Biochemist: The target is the phosphate regulon response regulator PhoB from Ensifer: MARVLVITDDPDFFSLLGYVLQAEGFLVSRAIGPGDIAIDEHVDPAVIILDTSENTLEICRSIVSSNKQPAATIALIRSTSCELVARLLPAGVTICVIRPFGLPRLLDILRRAAGSLGERQHPPSRLRLDRLERTVTWKDRTIRLSPIEFGLFADMHRHYGRVRLRTDLLAAGWSQPGLTVRCVDVHVCRLRRTLAPFGETFIETIRSSGYKLVAPPDN

The starting nanobody is: QVQLQESGGGLVQPGGSLRLSCAASGRTFSRDFMSWFRQAPGKEREFVAVASGGGRETFYADSVQGRFTVSRDDAKNTVYLQMNSLKPEDTAVYYCAIFALDEGNVLTAYWGQGTQVTVSS

Predicted starting complex, target first:
């Protein structure tokens, strides 16, 4: 069951959205503002929904400092501006939805983002990541990845065994500078080559859809 | 499909200038946000500059204000970054990013592959 953190200071909006999300099978939690994003108190969310307010910049800083890595951070905004774009994108906002919006559209976005996590398989314990060194270890071998390669691998590892659409990888791309649809395919090709010394196929192409990470099971 | 291609990077001495270009294809972005980001070795990605459709609004990071100018040629579907008075601290891979409105009031980011800028004696 995928967890959604809704950050909003509007209790009526949260009540409505929370009811709809729970009916759709999500586990819902709420934070009101920067002081309430005590990240140690929140279980890692699959998705963050950020209802923008006068405190949005402070909330974005709190999300960045938290080291949480949701599959998507969705901002609900009323209008666009250069300053807003400049602030939200670095905070890991991958999708902005401009009010007014239909709940069916928001639910569709959520299902896509969380569906990649809702039936999560766990990677083998022999497959380890080190985020500080940007390395992947398989059994006794360790390979260093480029920043982009590591970002793609880490995203697919977080969604282990699930298909990541090219658009999903693109929507998660704020942690992966230089990522476009064509760039996704090119960098997956490079990633496969970099992983080749492990002697296993870790990345499956899912025809017409995208990619997923798989590995031989433990034992 | 949408493709972003950066160019114009290179090696330059402190105080020098470079002009980066990013050409977009696969879709017209004349009403969308075109921007530049950069990532120095061992650092997180940071915002540099952004221009709205037609260049009507621009916004810059404090660290580049007054030295860098973002502009666009919407007929060519291209965004530019004129970088003047370059400092060693500007050394980074520079990425273009387009933040574009899709149907249903949803904005989606598109990213280029990056171009290296090196400022050293």
């Amino acid at each position: 069951m995928a967890r959604v953190l809704v950050i909003t200071d509007d209790p009526d909006f949260f009540s409505l959205l929370g009811y709809v999300l729970q009916a759709e099978g999500f586990l819902v939690s709420r934070a009101i503002g920067p002081g309430d994003i005590a990240i140690d108190e929140h279980v890692d969310p699959a998705v963050i929904i950020l209802d923008t307010s006068e405190n949005t910049l402070e909330i974005c800083r709190s999300i960045v400092s938290s080291n949480k890595q949701p599959a998507a951070t969705i901002a609900l905004i009323r209008s666009t501006s250069c300053e807003l774009v400049a602030r939200l994108l670095p905070a890991g906002v991958t999708i902005c939805v401009i009010r007014p919006f239909g709940l069916p559209r928001l639910l569709d976005i959520l299902r896509r983002a969380a569906g990649s996590l809702g039936e999560r398989q766990h990677p083998p314990s022999r497959l380890r990541l080190d985020r500080l060194e940007r390395t992947v270890t398989w059994k006794d071998r360790t390979i260093r990845l480029s920043p982009i390669e590591f970002g793609l691998f880490a995203d697919m590892h977080r969604h282990y065994g699930r298909v990541r659409l090219r658009t999903d990888l693109l929507a998660a791309g704020w942690s992966q500078p230089g990522l476009t649809v064509r760039c996704v395919d090119v960098h997956v090709c490079r990633l496969r080559r970099t992983l080749a010394p492990f002697g296993e196929t870790f990345i499956e192409t899912i025809r017409s859809s995208g990619y997923k990470l798989v590995a031989p099971p433990d034992n | 499909q949408v493709q972003l291609q950066e160019s114009g990077g290179g090696l330059v001495q402190p105080g020098g200038s470079l002009r980066l270009s990013c050409a977009a294809s696969g879709r017209t972005f004349s009403r969308d946000f075109m921007s530049w980001f950069r990532q120095a070795p061992g650092k997180e990605r940071e915002f540099v500059a952004v221009a709205s459709g037609g260049g009507r609004e621009t916004f810059y990071a404090d660290s580049v204000q007054g030295r860098f100018t973002v502009s666009r040629d919407d007929a060519k579907n291209t965004v530019y970054l004129q970088m003047n008075s370059l400092k060693p601290e500007d050394t980074a891979v520079y990425y273009c990013a387009i933040f574009a409105l899709d149907e249903g009031n949803v904005l989606t980011a598109y990213w280029g592959q990056g171009t290296q800028v090196t400022v050293s004696s």

Structural biologist: Every structure and every effect of a swap here is computed, not measured.

Biochemist: Numbering each chain sequentially, the first mutant is A109D, in the binder's CDR3, where alanine has no steady target contact. Is it predicted to bind less well than the starting design?

Structural biologist: No, about as well, so the start remains the incumbent. The aspartate finds no steady partner either. The pose shifts and binder D102 gains a salt bridge with target R105, without evident benefit.

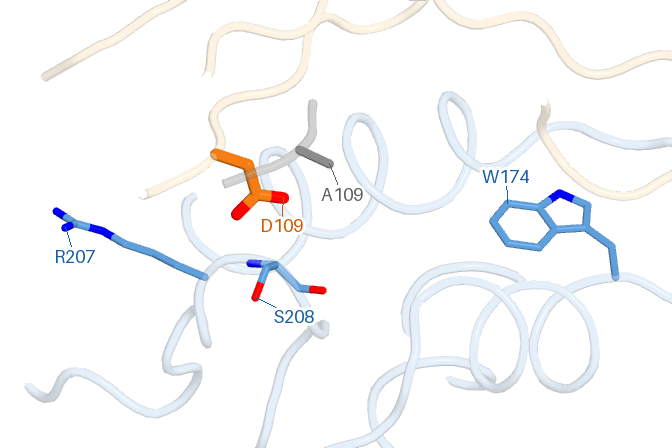
A109D near target W174, R207 and S208, with the old side chain gray, the new one orange and target residues blue. These views use one predicted model apiece and draw its polar contacts as dashes; the text follows the consensus of the predictions, so the two can differ.

Biochemist: Next is F33S/L107A. In CDR1, F33 rests against target T80, S81, C82 and V85. In CDR3, L107 touches target C96 and I98 and makes a backbone hydrogen bond with C96. Is the pair a predicted improvement or a liability?

Structural biologist: A severe liability, with no reliable pose emerging. Shrinking two hydrophobic side chains probably removes too much buried surface, though I can't apportion the blame.

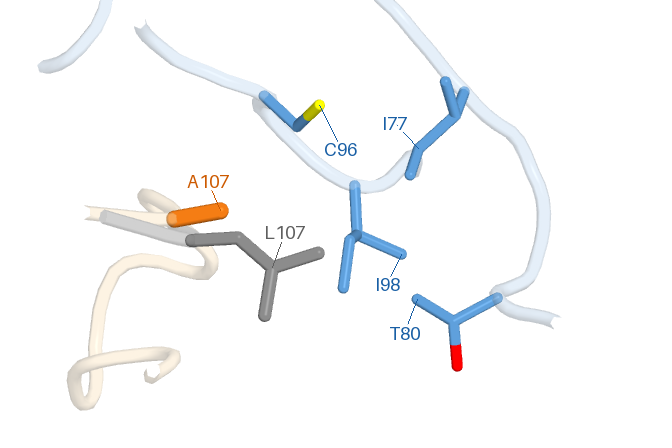
L107A, laid onto the earlier pose, with target I77, T80, C96 and I98.

Biochemist: In CDR2, E57 lies against target S81 and C82 and hydrogen-bonds to the C82 backbone. Does E57F make the binder less effective in the prediction?

Structural biologist: Yes, far less, and its placement becomes uncertain. A phenyl ring cannot replace that hydrogen bond, which may explain the loss.

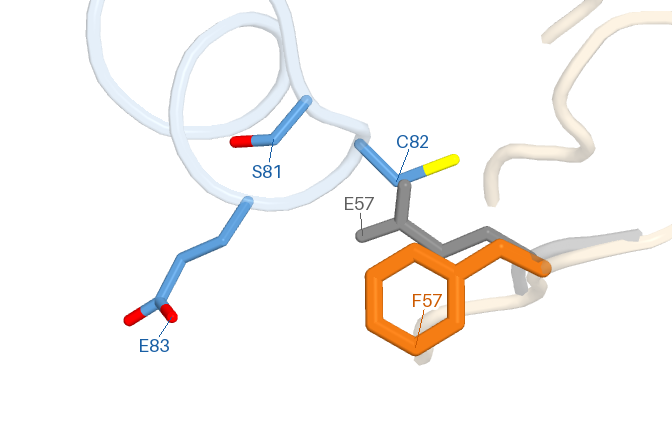
E57F, laid onto the earlier pose, with target S81, C82 and E83.

Biochemist: T28, in CDR1, has no consistent contact with the target. Between T28I and the incumbent, which is predicted to bind more tightly?

Structural biologist: T28I, which becomes the incumbent. The isoleucine also stays off the target, but the pose shifts and binder F99 now reaches target L88. The benefit may be indirect, through better seating.

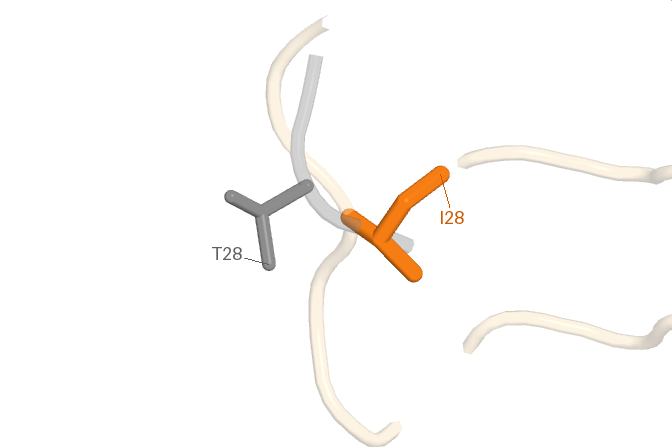
T28I, with the old binder laid onto the new pose and no target residue close enough to draw.

Biochemist: Now R31T/L107M. R31, in CDR1, has no steady partner, while L107 still meets target C96 and I98. Does this compromise predicted binding?

Structural biologist: No, it's an improvement, and both swaps carry forward. T31 makes no lasting contact. M107 keeps the backbone bond and packing with C96 but loses I98. These contacts don't explain the gain, and neither swap can be credited alone.

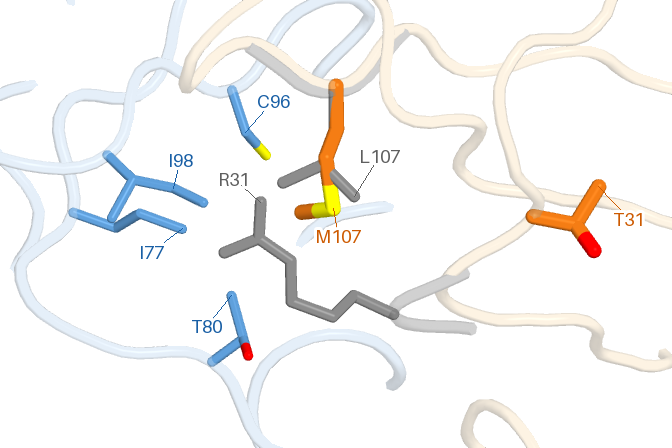
L107M and R31T, with target I77, T80, C96 and I98.

Biochemist: T108, in CDR3, only grazes target T94. Is T108Y expected to bind less well than the incumbent?

Structural biologist: No, just as well, and the incumbent stays. The tyrosine lies against target I95, but that contact apparently adds little.

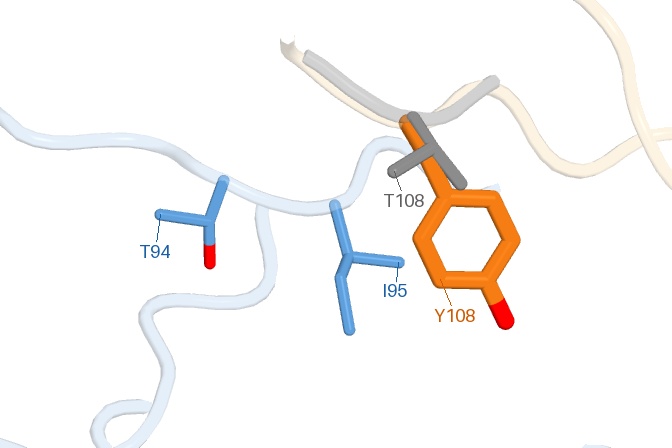
T108Y with target T94 and I95, the old binder laid onto the new pose.

Biochemist: F99, in CDR3, sits among target V85, L88, L89 and C96. Does F99W help or hurt predicted binding?

Structural biologist: Neither, so it isn't kept. Tryptophan retains those partners and adds target V93, T94 and I95. This largely hydrophobic patch accepts the bigger ring, but phenylalanine seems sufficient.

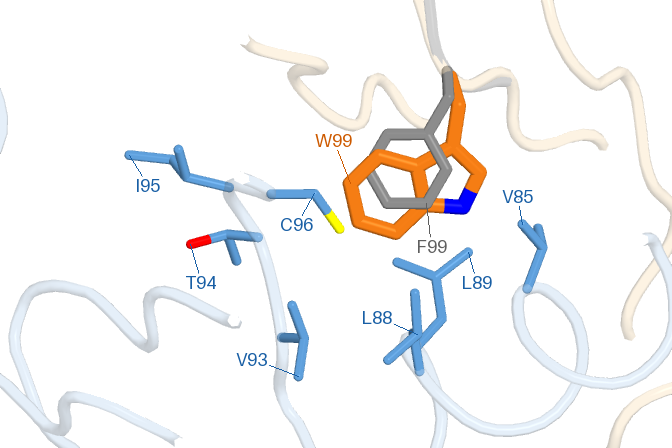
F99W with target V85, L88, L89 and V93 through C96, the old binder laid onto the new pose.

Biochemist: S35N/F99W combines that swap with one at CDR1's S35, which brushes target L89. Is this mutant modelled as less effective?

Structural biologist: No, about equally effective, and the incumbent stands. W99 makes the same contacts as it does alone, and N35 only skims target V85 and L89, probably too lightly to matter.

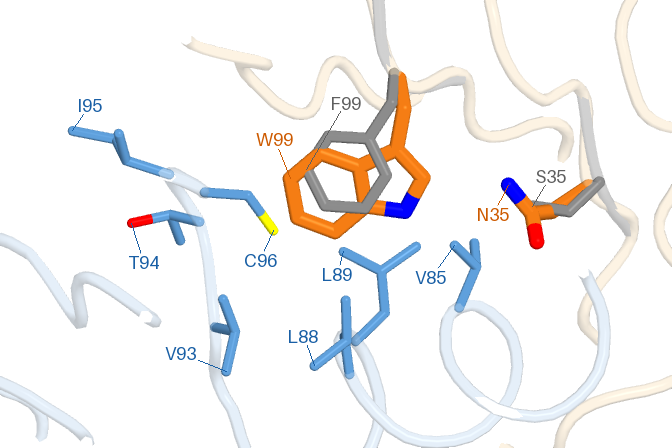
F99W and S35N with target V85, L88, L89 and V93 through C96, the old binder laid onto the new pose.

Biochemist: S52, in CDR2, lightly touches target C82. Which has the tighter predicted binding, S52T or the incumbent?

Structural biologist: The incumbent, by a wide margin. Threonine still only grazes C82, but the pose shifts and binder M107 loses its packing against target C96. Perhaps the extra methyl disturbs the loop and, through it, the whole fit.

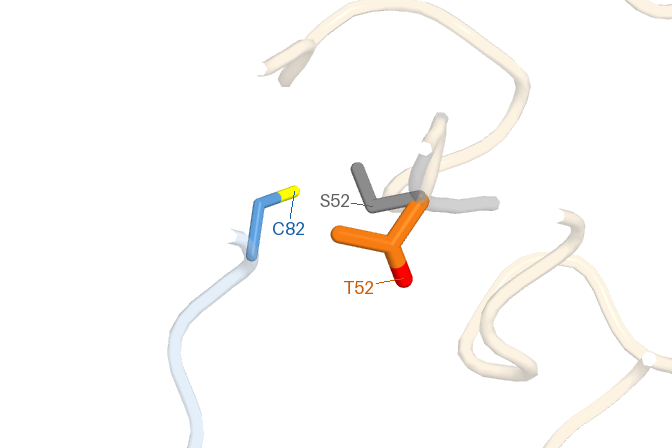
S52T with target C82, the old binder laid onto the new pose.

Biochemist: A97, at the base of CDR3, just reaches target L89. Does A97L compromise binding in the prediction?

Structural biologist: Yes, it does. Leucine settles against L89, but binder W111 loses its own contact there. The larger side chain seems to crowd out a useful neighbor.

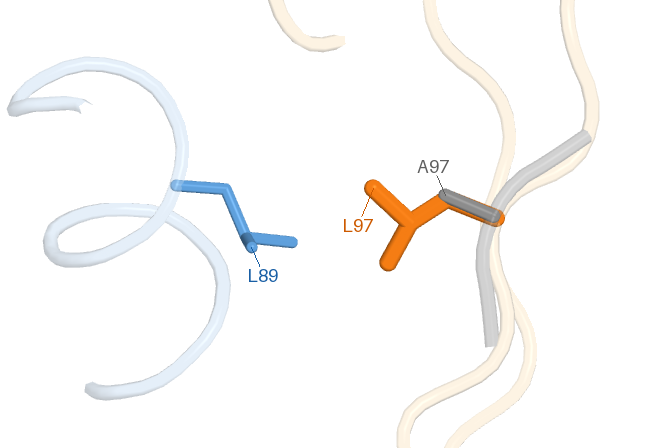
A97L with target L89, the old binder laid onto the new pose.

Biochemist: Back to F33, against target T80, S81, C82 and V85. Should we expect F33Y to bind less well?

Structural biologist: No, about as well, so F33 stays. Tyrosine keeps that packing and adds hydrogen bonds to T80 and the S81 backbone. These may merely repay the cost of taking its hydroxyl out of water.

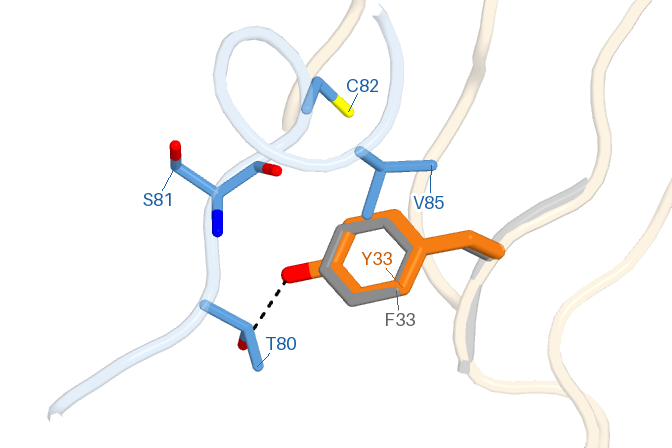
F33Y with target T80, S81, C82 and V85.

Biochemist: Now F59R/V106L. F59, in CDR2, covers target C82, E83 and A86, and V106, in CDR3, currently touches target I109. Is that a computed gain or a liability?

Structural biologist: A large liability. R59 keeps C82 and E83 but loses A86, L106 adds target I95, and binder M107 stops packing against target C96. The lost packing could be responsible, but either swap might be at fault.

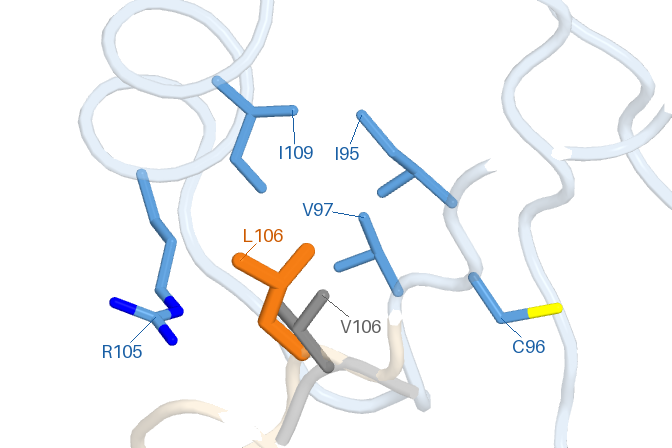
V106L with target I95, C96, V97, R105 and I109.

Biochemist: And F59V alone, replacing that same ring over C82, E83 and A86? Does it lower predicted effectiveness?

Structural biologist: Yes, plainly. The pose shifts, and valine, like arginine, keeps C82 and E83 but misses A86. That suggests a broad ring is what spans this stretch of target helix.

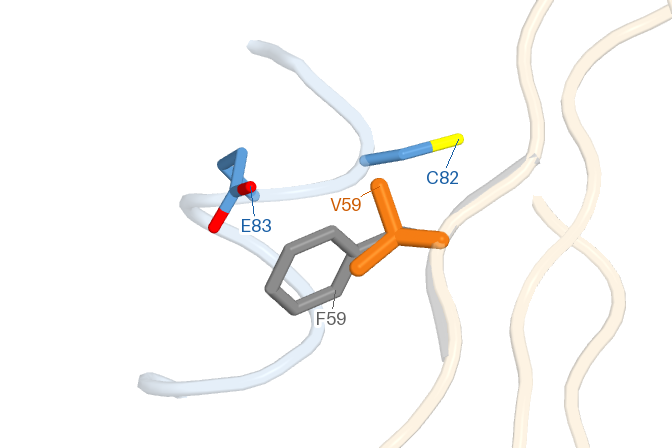
F59V with target C82 and E83, the old binder laid onto the new pose.

Biochemist: The binder's L101, in CDR3, has no stable target contact. Which is predicted to hold on more tightly, L101G or the incumbent?

Structural biologist: L101G, and it takes over as incumbent. Glycine has no steady contact either, so contacts offer no explanation. Its backbone freedom might help the loop settle.

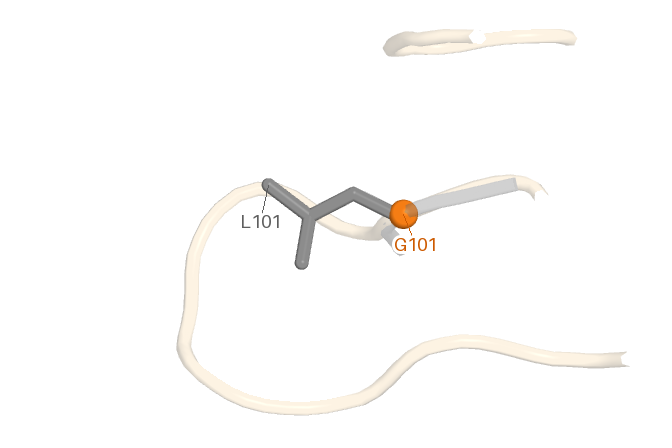
L101G, with no target residue close enough to draw.

Biochemist: Then F33W/A109S. F33 still meets target T80, S81, C82 and V85, while binder A109 now rests on target T94 and shares a backbone hydrogen bond with it. Is predicted binding compromised?

Structural biologist: Yes, badly, and the binder adopts a different pose. W33 lands on target F13, L16, F101, G102, L103 and L106, hydrogen-bonding to the F101 backbone, while S109 grazes target D10. Tryptophan may be too bulky for the original site, but neither swap is tested alone.

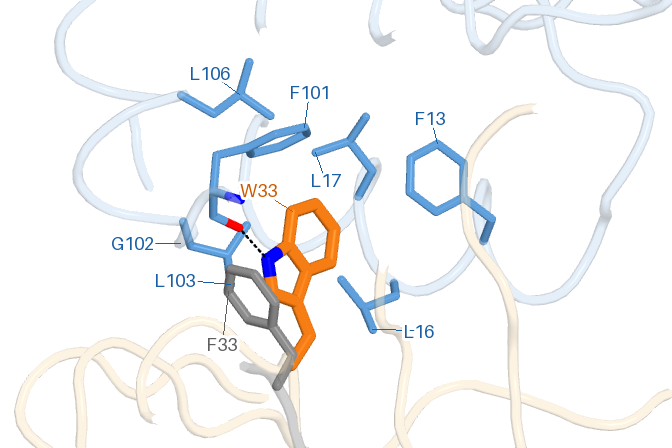
F33W with target F13, L16, L17, F101, G102, L103 and L106, the old binder laid onto the new pose.

Biochemist: Which design is best overall?

Structural biologist: T28I/R31T/L101G/L107M, predicted to bind far better than the start, with a confidently modelled interface: QVQLQESGGGLVQPGGSLRLSCAASGRIFSTDFMSWFRQAPGKEREFVAVASGGGRETFYADSVQGRFTVSRDDAKNTVYLQMNSLKPEDTAVYYCAIFAGDEGNVMTAYWGQGTQVTVSS

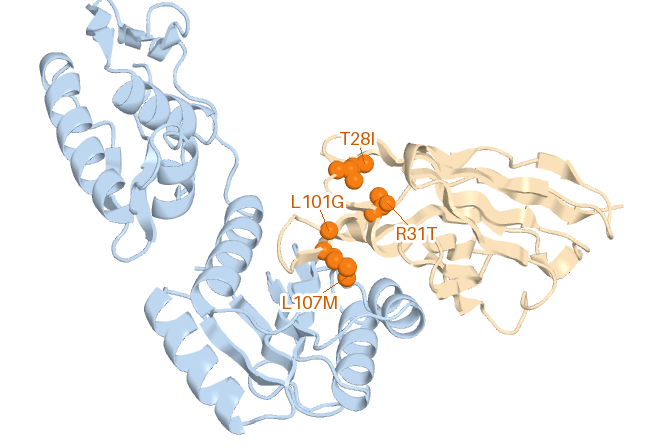
The final complex, target pale blue and binder pale orange, with side chains that differ from the start as orange spheres.

Biochemist: So what does this target want from a binder?

Structural biologist: The predictions favor aromatic cover around the target's C82 to P90 helix: phenylalanine or tyrosine at binder position 33, phenylalanine at 59, and phenylalanine or tryptophan at 99. Binder F37, F47, V50 and W111 complete that hydrophobic face, though none is varied here. At the helix's start, binder E57 supplies a hydrogen bond to the target backbone.

Along the target's T94 to I98 stretch, the model pairs backbone with backbone through binder N105, M107 and A109. The hydrophobic side chain at 107 lies against target C96, and binder D102 forms a salt bridge with target R105.

The predictions argue against extra bulk at binder 52 and 97, a ring at 57, losing the ring at 59, and shrinking 33 and 107 together. Added contacts alone bring no predicted gain here, whereas every improved mutant includes a swap at a loop position with no steady target contact: 28, 31 or 101.